The binder covers a mostly helical surface of its target, where leucines and a phenylalanine lie among charged and polar side chains. The target is a MalT-like TPR region domain-containing protein from the Terrabacteria group, possibly just one domain of it.

Target sequence: MAHASRFHWGEVGTPLHFLRGEWQIARAYALAGMGESALYHARHCLSMCESENIGDFDLAFAHEAMARAYQVLGDETQKQVHLKEALAAAETIAKQENKDYLLSELQSIFDRQ

The binder is a 115-residue nanobody with three binding loops, CDR1 to CDR3. Residues are numbered sequentially along each chain, not by an antibody scheme.

Starting design: QVQLVESGGGLVQAGGSLRLSCAASGFTIRKNIIYWYRQAPGKEREWVAAIIVEEDFEEYADSVKGRFTISRDNAKNTVYLQMNSLKPEDTAVYYCYVYIKRPYWGQGTQVTVSA

The two are predicted to dock like this:
Amino acid sequence: MAHASRFHWGEVGTPLHFLRGEWQIARAYALAGMGESALYHARHCLSMCESENIGDFDLAFAHEAMARAYQVLGDETQKQVHLKEALAAAETIAKQENKDYLLSELQSIFDRQ
Amino acid sequence: QVQLVESGGGLVQAGGSLRLSCAASGFTIRKNIIYWYRQAPGKEREWVAAIIVEEDFEEYADSVKGRFTISRDNAKNTVYLQMNSLKPEDTAVYYCYVYIKRPYWGQGTQVTVSA
């Protein structure tokens, strides 16, 4: 499980499983500097959240993935739209450890090393 | 070492205003996302506001939109929370927070809003 150590993945073969897999792929492409590929998979995460009525943790990360992809692409306007949505969705995350994880990923978008 | 110190809390009547400060040391606020949280007695901590200084980006929880304004002074390495039109429901300990390789919380400052 790619990021299971701090929280549980959903059940295998569920919309959550596919969504979280797409998130990991989007993140990998973004870290490789491949903004268009990152955006494709990030959009899929977000679309799955919307179609399956998934909120909270997974919705926040879908928007984080969108913002990360737009950062790579240099689209400041769309990046800020999705930062806003990520923070709004994160408001409902119950466990602070899960919020901290989201906030750490948001912070990493702006690390300029 | 990373440190956050809140100040400016106090007792105020409903409808009043307070300005909180979060003085940061050991890192530069300019390159980080700084958050305000609050915790009312017997309740879970809740997010209030965030600022990404370098992006001129600010966002607020729905419960405080239009009443609270987050801002900063880069020269003083300090973030502020201006709280207007205060309600008894705003009574809480207010914390600032930053994530730099790990979470850092301030000690908190008490805000009490009397009816």

Nothing here is measured: every structure and binding effect is a computed prediction. Each round mutates the running best and is compared with it.

## Round 1: positions 32 and 55

What happens on changing the binder's asparagine 32 to arginine and glutamate 55 to threonine?

Result: Predicted affinity falls sharply, and the model cannot place the binder reliably. In the starting design, Asn32 in CDR1 hydrogen-bonds to the target's Gln107. Glu55 in CDR2 forms a salt bridge with the target's Lys79, touches Gln80 and Phe110, and sits near the like charge of Glu76. This round cannot separate the two mutations, and both are dropped.

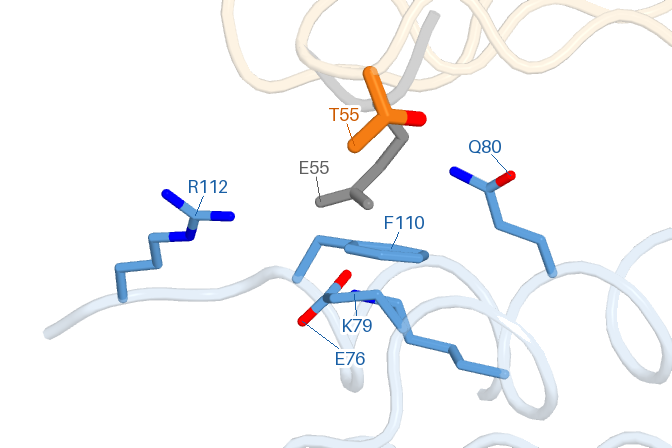
Glutamate 55 to threonine, laid onto the earlier pose near the target's Glu76, Lys79, Gln80 and Phe110, with the old side chain gray, the new one orange and target residues blue. Here and below, any dashes link polar atoms that lie close in one sampled model; a bond that most other predictions lack is treated as absent in the text.

## Round 2: positions 33 and 99

How does the binder respond to isoleucine 33 to leucine with tyrosine 99 to phenylalanine?

Result: The pair is strongly disfavored by the calculation, with no dependable pose. Ile33 in CDR1 rests against the target's Leu106, Gln107 and Phe110, and its backbone hydrogen-bonds to Gln107. Tyr99 in CDR3 lies against the target's Ser104. Leucine moves a branch point and phenylalanine removes a hydroxyl; either or both could be responsible.

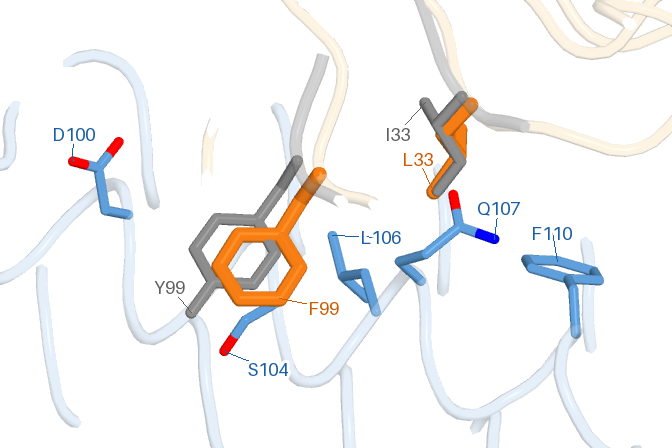
Isoleucine 33 to leucine and tyrosine 99 to phenylalanine, with the target's Asp100, Ser104, Leu106, Gln107 and Phe110.

## Round 3: positions 31 and 52

What follows from lysine 31 to arginine together with isoleucine 52 to valine?

Result: The predicted effect is positive, and both mutations enter the running best. In CDR1, Arg31 keeps the positive charge and the backbone hydrogen bond to the target's Gln107. In CDR2, the smaller Val52 still meets the target's Phe110. These unchanged contacts do not explain the gain, and neither mutation can be credited alone.

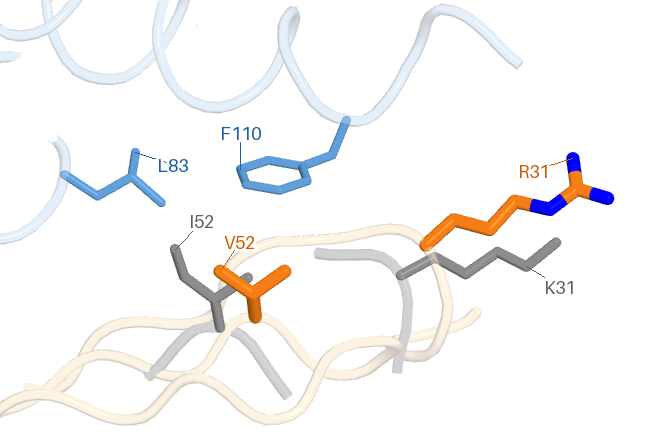
Lysine 31 to arginine and isoleucine 52 to valine, with the target's Leu83 and Phe110.

## Round 4: position 97

What does tyrosine 97 to phenylalanine do in CDR3?

Result: It is predicted to diminish binding greatly, leaving the pose uncertain. The binder's Tyr97 hydrogen-bonds to the target's Asp100 while leaning on Leu103. Phenylalanine keeps the ring but lacks the hydroxyl, which suggests that the bond to Asp100 matters.

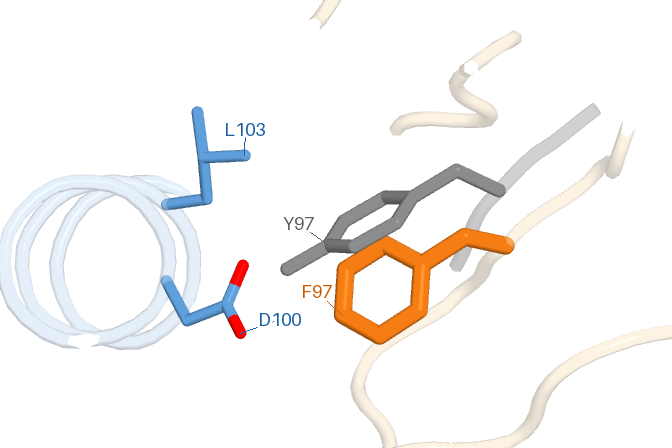
Tyrosine 97 to phenylalanine, beside the target's Asp100 and Leu103.

## Round 5: position 99

How does tyrosine 99 to leucine fare?

Result: This variant is much less likely to bind, by the model, which finds no convincing arrangement. The binder's Tyr99 lies against the target's Ser104. Leucine may lack the reach and flat face of a ring, though so modest a contact hardly explains so large a loss.

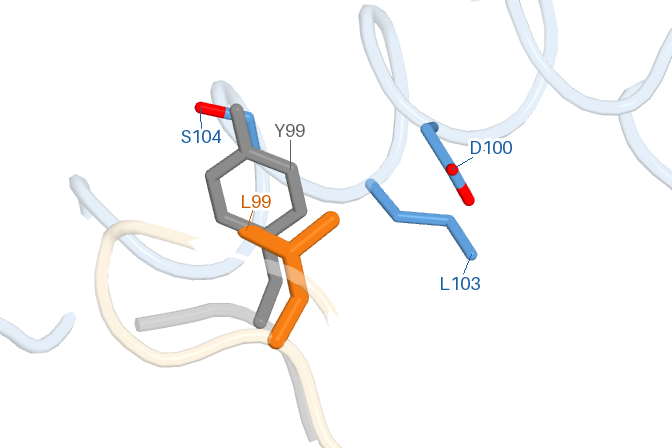
Tyrosine 99 to leucine, near the target's Asp100, Leu103 and Ser104.

## Round 6: position 55

What comes of glutamate 55 to aspartate?

Result: The predicted effect is strongly negative, and no trustworthy complex emerges. The binder's Glu55 pairs with the target's Lys79 and touches Phe110. Aspartate carries the same charge one carbon closer to the backbone, so negative charge alone is evidently not enough here.

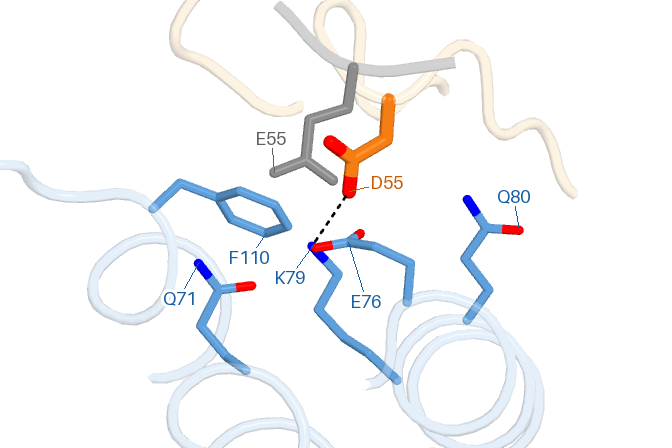
Glutamate 55 to aspartate, with the target's Glu76, Lys79, Gln80 and Phe110.

## Round 7: position 97

How does the model treat tyrosine 97 to histidine?

Result: Predicted affinity falls steeply, without a reliable pose. Histidine can donate a hydrogen bond, but it is shorter and more polar than the binder's Tyr97. Taken with round 4, this suggests that the site needs both a ring against the target's Leu103 and a donor that reaches Asp100.

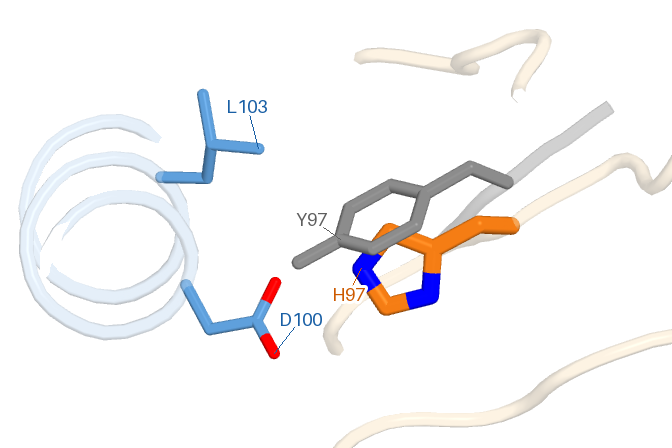
Tyrosine 97 to histidine, beside the target's Asp100 and Leu103.

## Round 8: position 55

What is the effect of glutamate 55 to tryptophan?

Result: The calculation heavily disfavors it and cannot settle on a binding mode. Tryptophan removes the binder's charge near the target's Glu76, but also its salt bridge to Lys79. The large, rigid ring may fit poorly between these residues and Phe110, though no dependable structure confirms this.

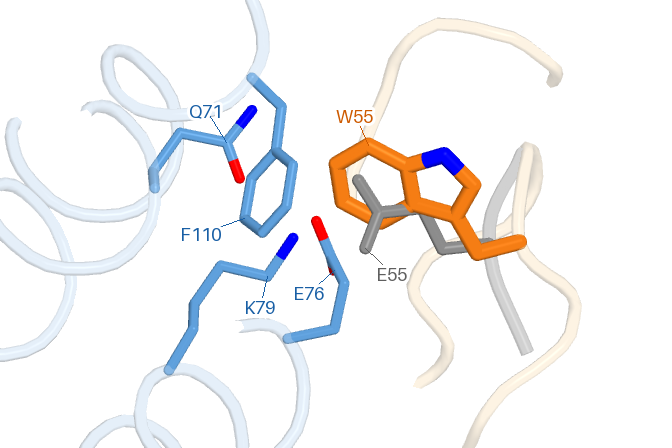
Glutamate 55 to tryptophan, laid onto the earlier pose near the target's Glu76, Lys79 and Phe110.

## Round 9: position 33

What happens with isoleucine 33 to asparagine?

Result: The mutation is predicted to diminish binding severely, and the binder's placement becomes doubtful. Its Ile33 covers the target's Leu106 and Phe110. A polar amide is probably a poor partner for that hydrophobic patch, and since leucine also fared badly in round 2, albeit in a pair, shape may count too.

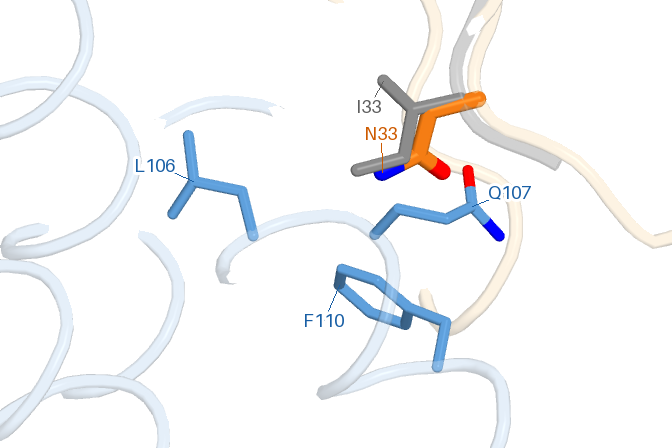
Isoleucine 33 to asparagine, laid onto the earlier pose by the target's Leu106, Gln107 and Phe110.

## Round 10: position 32

What does asparagine 32 to arginine do on its own?

Result: Predicted affinity rises, and Arg32 joins the running best. The binder trades a hydrogen bond to the target's Gln107 for a salt bridge with Asp111, a loop residue that the long, positive side chain can reach. The binder's Arg31 now touches the target's Arg112 despite their like charges, and its Lys65 is no longer near the target's Lys84.

The new salt bridge plausibly drives the gain. It also points to Thr55 as the trouble in round 1, although the background has since changed.

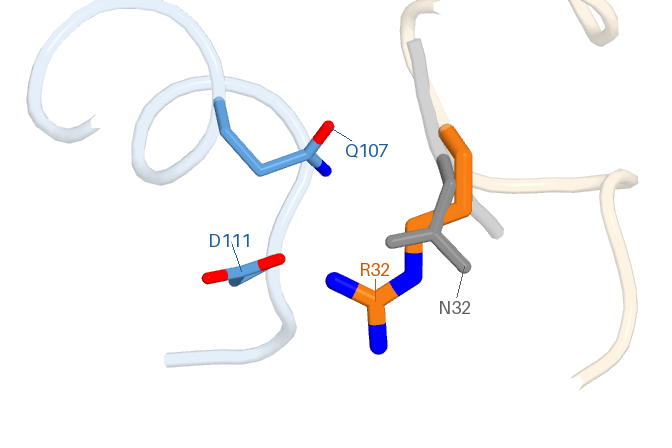
Asparagine 32 to arginine, with the target's Gln107 and Asp111.

## Round 11: position 30

How does arginine 30 to glutamate play out in CDR1?

Result: The predicted effect is neutral, so Arg30 stays. Neither side chain holds a lasting contact with the target, which probably explains why reversing the charge matters so little. Small shifts elsewhere, including the binder's Arg31 leaving the target's Arg112, bring no net benefit.

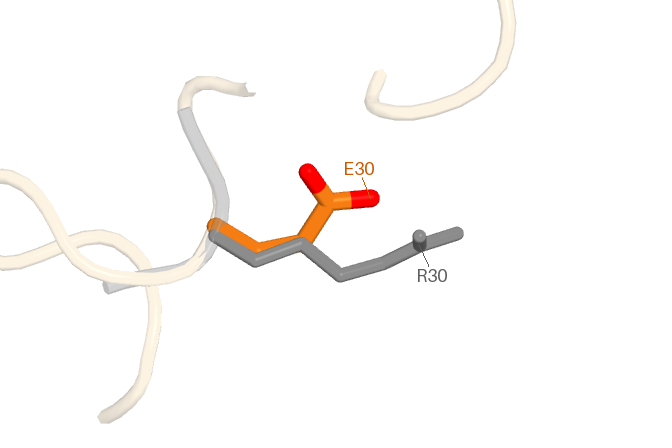
Arginine 30 to glutamate, with no target residue close enough to be drawn.

## Round 12: position 35

What follows from tyrosine 35 to threonine in CDR1?

Result: Predicted affinity falls a long way. The binder's Tyr35 contacts the target's Leu87 and Leu103, whereas Thr35 only grazes Leu103. The binder's Tyr37 gains a hydrogen bond to the target's Gln96, and its Glu58 backbone one to Lys84, but these do not compensate. A hydroxyl held so close to the backbone may suit this leucine-lined spot poorly.

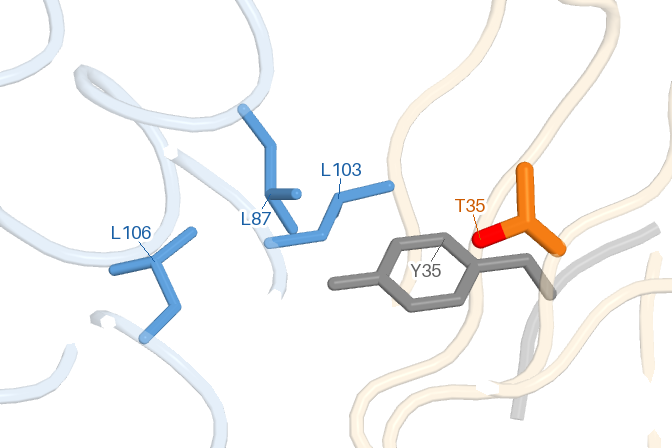
Tyrosine 35 to threonine, near the target's Leu87, Leu103 and Leu106.

## Round 13: position 35

And what of tyrosine 35 to valine?

Result: This variant is more likely to bind, by the model, and becomes the running best. Val35 gives up the target's Leu87 but stays against Leu103. In the binder's framework, Tyr37 hydrogen-bonds to the target's Gln96 and Trp47 reaches Ala90.

Valine resembles threonine in shape, with a methyl in place of the hydroxyl. Both bring Tyr37 to Gln96, so that bond alone cannot explain the gain. A small side chain probably lets the framework settle closer, and pays off when it is also nonpolar.

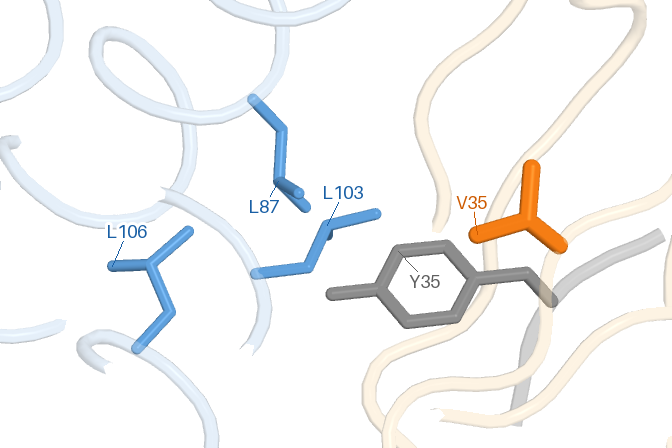
Tyrosine 35 to valine, near the target's Leu87, Leu103 and Leu106.

## Round 14: position 57

What does phenylalanine 57 to leucine do in CDR2?

Result: It is predicted to boost binding and is carried forward. Phe57 spans the target's Gln80, Leu83, Lys84 and Leu87, while Leu57 keeps only Leu83 and Lys84. The binder's Ala50 now meets Leu87, although its Ile33 loses touch with Phe110. The smaller hydrophobic side chain may allow a snugger fit against this helix.

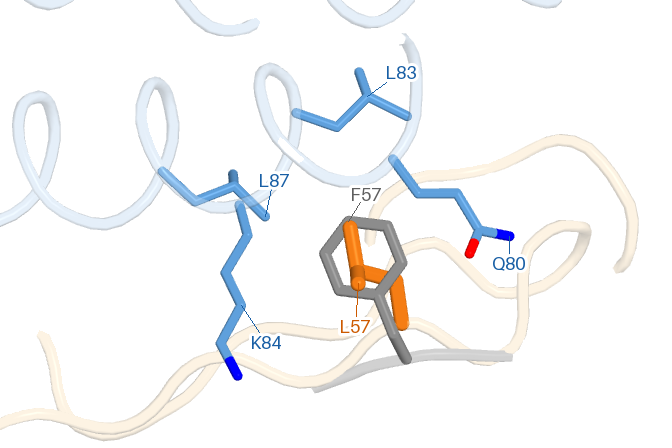
Phenylalanine 57 to leucine, with the target's Gln80, Leu83, Lys84 and Leu87.

## Round 15: positions 55 and 99

How do glutamate 55 to arginine and tyrosine 99 to phenylalanine fare together?

Result: The predicted effect is negative, and neither is kept. Arg55 forms a salt bridge with the target's Glu76 and rests on Gln80, but loses the Lys79 bridge, the hydrogen bond to Gln80 and the Phe110 contact. Phe99 touches the target's Asp100 and Ser104, just as Tyr99 does in the running best. The contacts change more at position 55, but the pairing leaves the cause open.

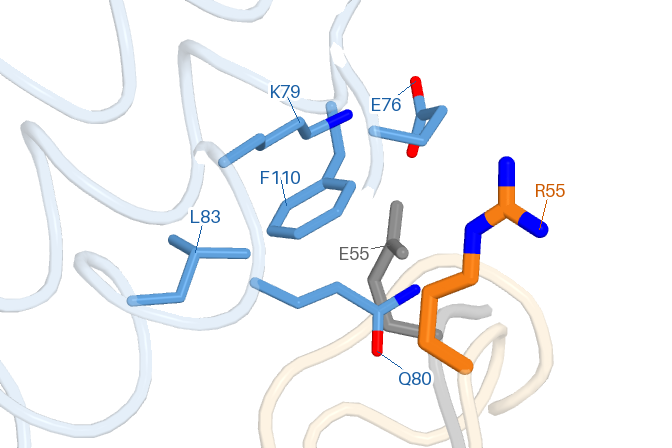
Glutamate 55 to arginine, with the target's Glu76, Lys79, Gln80 and Phe110.

## Round 16: position 55

What is the outcome of glutamate 55 to isoleucine?

Result: Predicted affinity holds about level, so Glu55 remains. Ile55 simply rests against the target's Gln80. Losing the bonds to Lys79 and Gln80 and the contact with Phe110 may be offset by relief from repulsion with Glu76. The salt bridge therefore looks dispensable in this design, and the contacts do not explain why other replacements fare so badly in earlier ones.

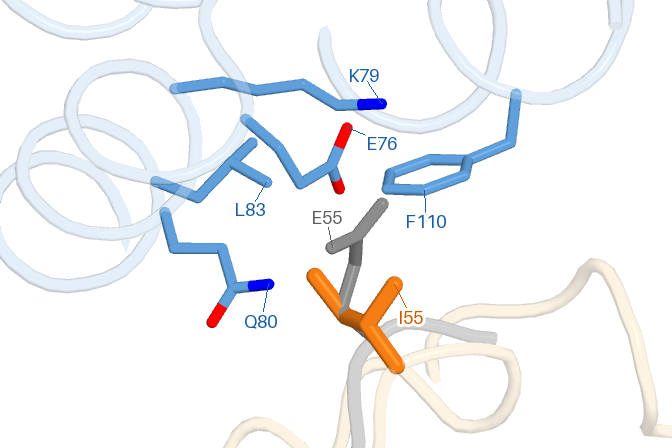
Glutamate 55 to isoleucine, with the target's Glu76, Lys79, Gln80 and Phe110.

## Round 17: position 54

What comes of glutamate 54 to glutamine in CDR2?

Result: The calculation shows no real preference, and Glu54 is retained. Either side chain only brushes the target's Phe110, so the charge probably has little to act on.

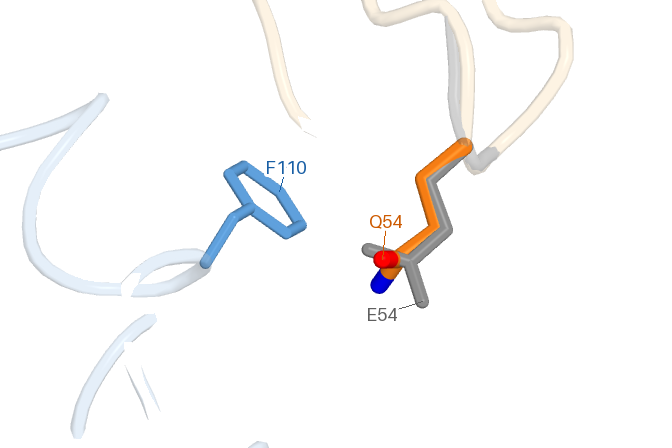
Glutamate 54 to glutamine, near the target's Phe110.

## The overall best design

The best design comes from round 14. It carries lysine 31 to arginine, asparagine 32 to arginine, tyrosine 35 to valine, isoleucine 52 to valine and phenylalanine 57 to leucine. Its predicted binding is far better than that of the starting design, and its interface is modelled with confidence.

Final design: QVQLVESGGGLVQAGGSLRLSCAASGFTIRRRIIVWYRQAPGKEREWVAAIVVEEDLEEYADSVKGRFTISRDNAKNTVYLQMNSLKPEDTAVYYCYVYIKRPYWGQGTQVTVSA

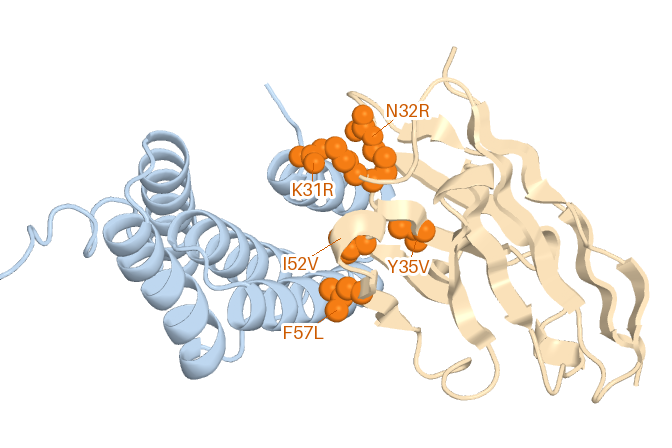
The whole final complex, with the target pale blue, the binder pale orange and the side chains that differ from the start as orange spheres.

## What this target wants

The predictions favor nonpolar side chains of modest size over the target's hydrophobic patch. The binder's Ile33 meets Leu106, Val35 meets Leu103, Val52 meets Phe110 and Leu57 meets Leu83. The binder's Trp47 and Ala50, neither of them varied, cover the target's Leu87.

Around that patch, they favor polar groups with enough reach: the binder's Arg32 for the target's Asp111, and Tyr97 for Asp100. The binder's Tyr37 bonds to Gln96, and its backbone at positions 31 and 33 holds Gln107. Tyrosine is the safest choice at binder position 99, and glutamate or isoleucine serves at 55. Charge at binder positions 30 and 54 appears to matter little.

The calculations argue against asparagine at binder position 33, threonine at 35, aspartate or tryptophan at 55, phenylalanine or histidine at 97, and leucine at 99. Leucine at 33, threonine or arginine at 55, and phenylalanine at 99 appear only in disfavored pairs, so their individual effects remain uncertain.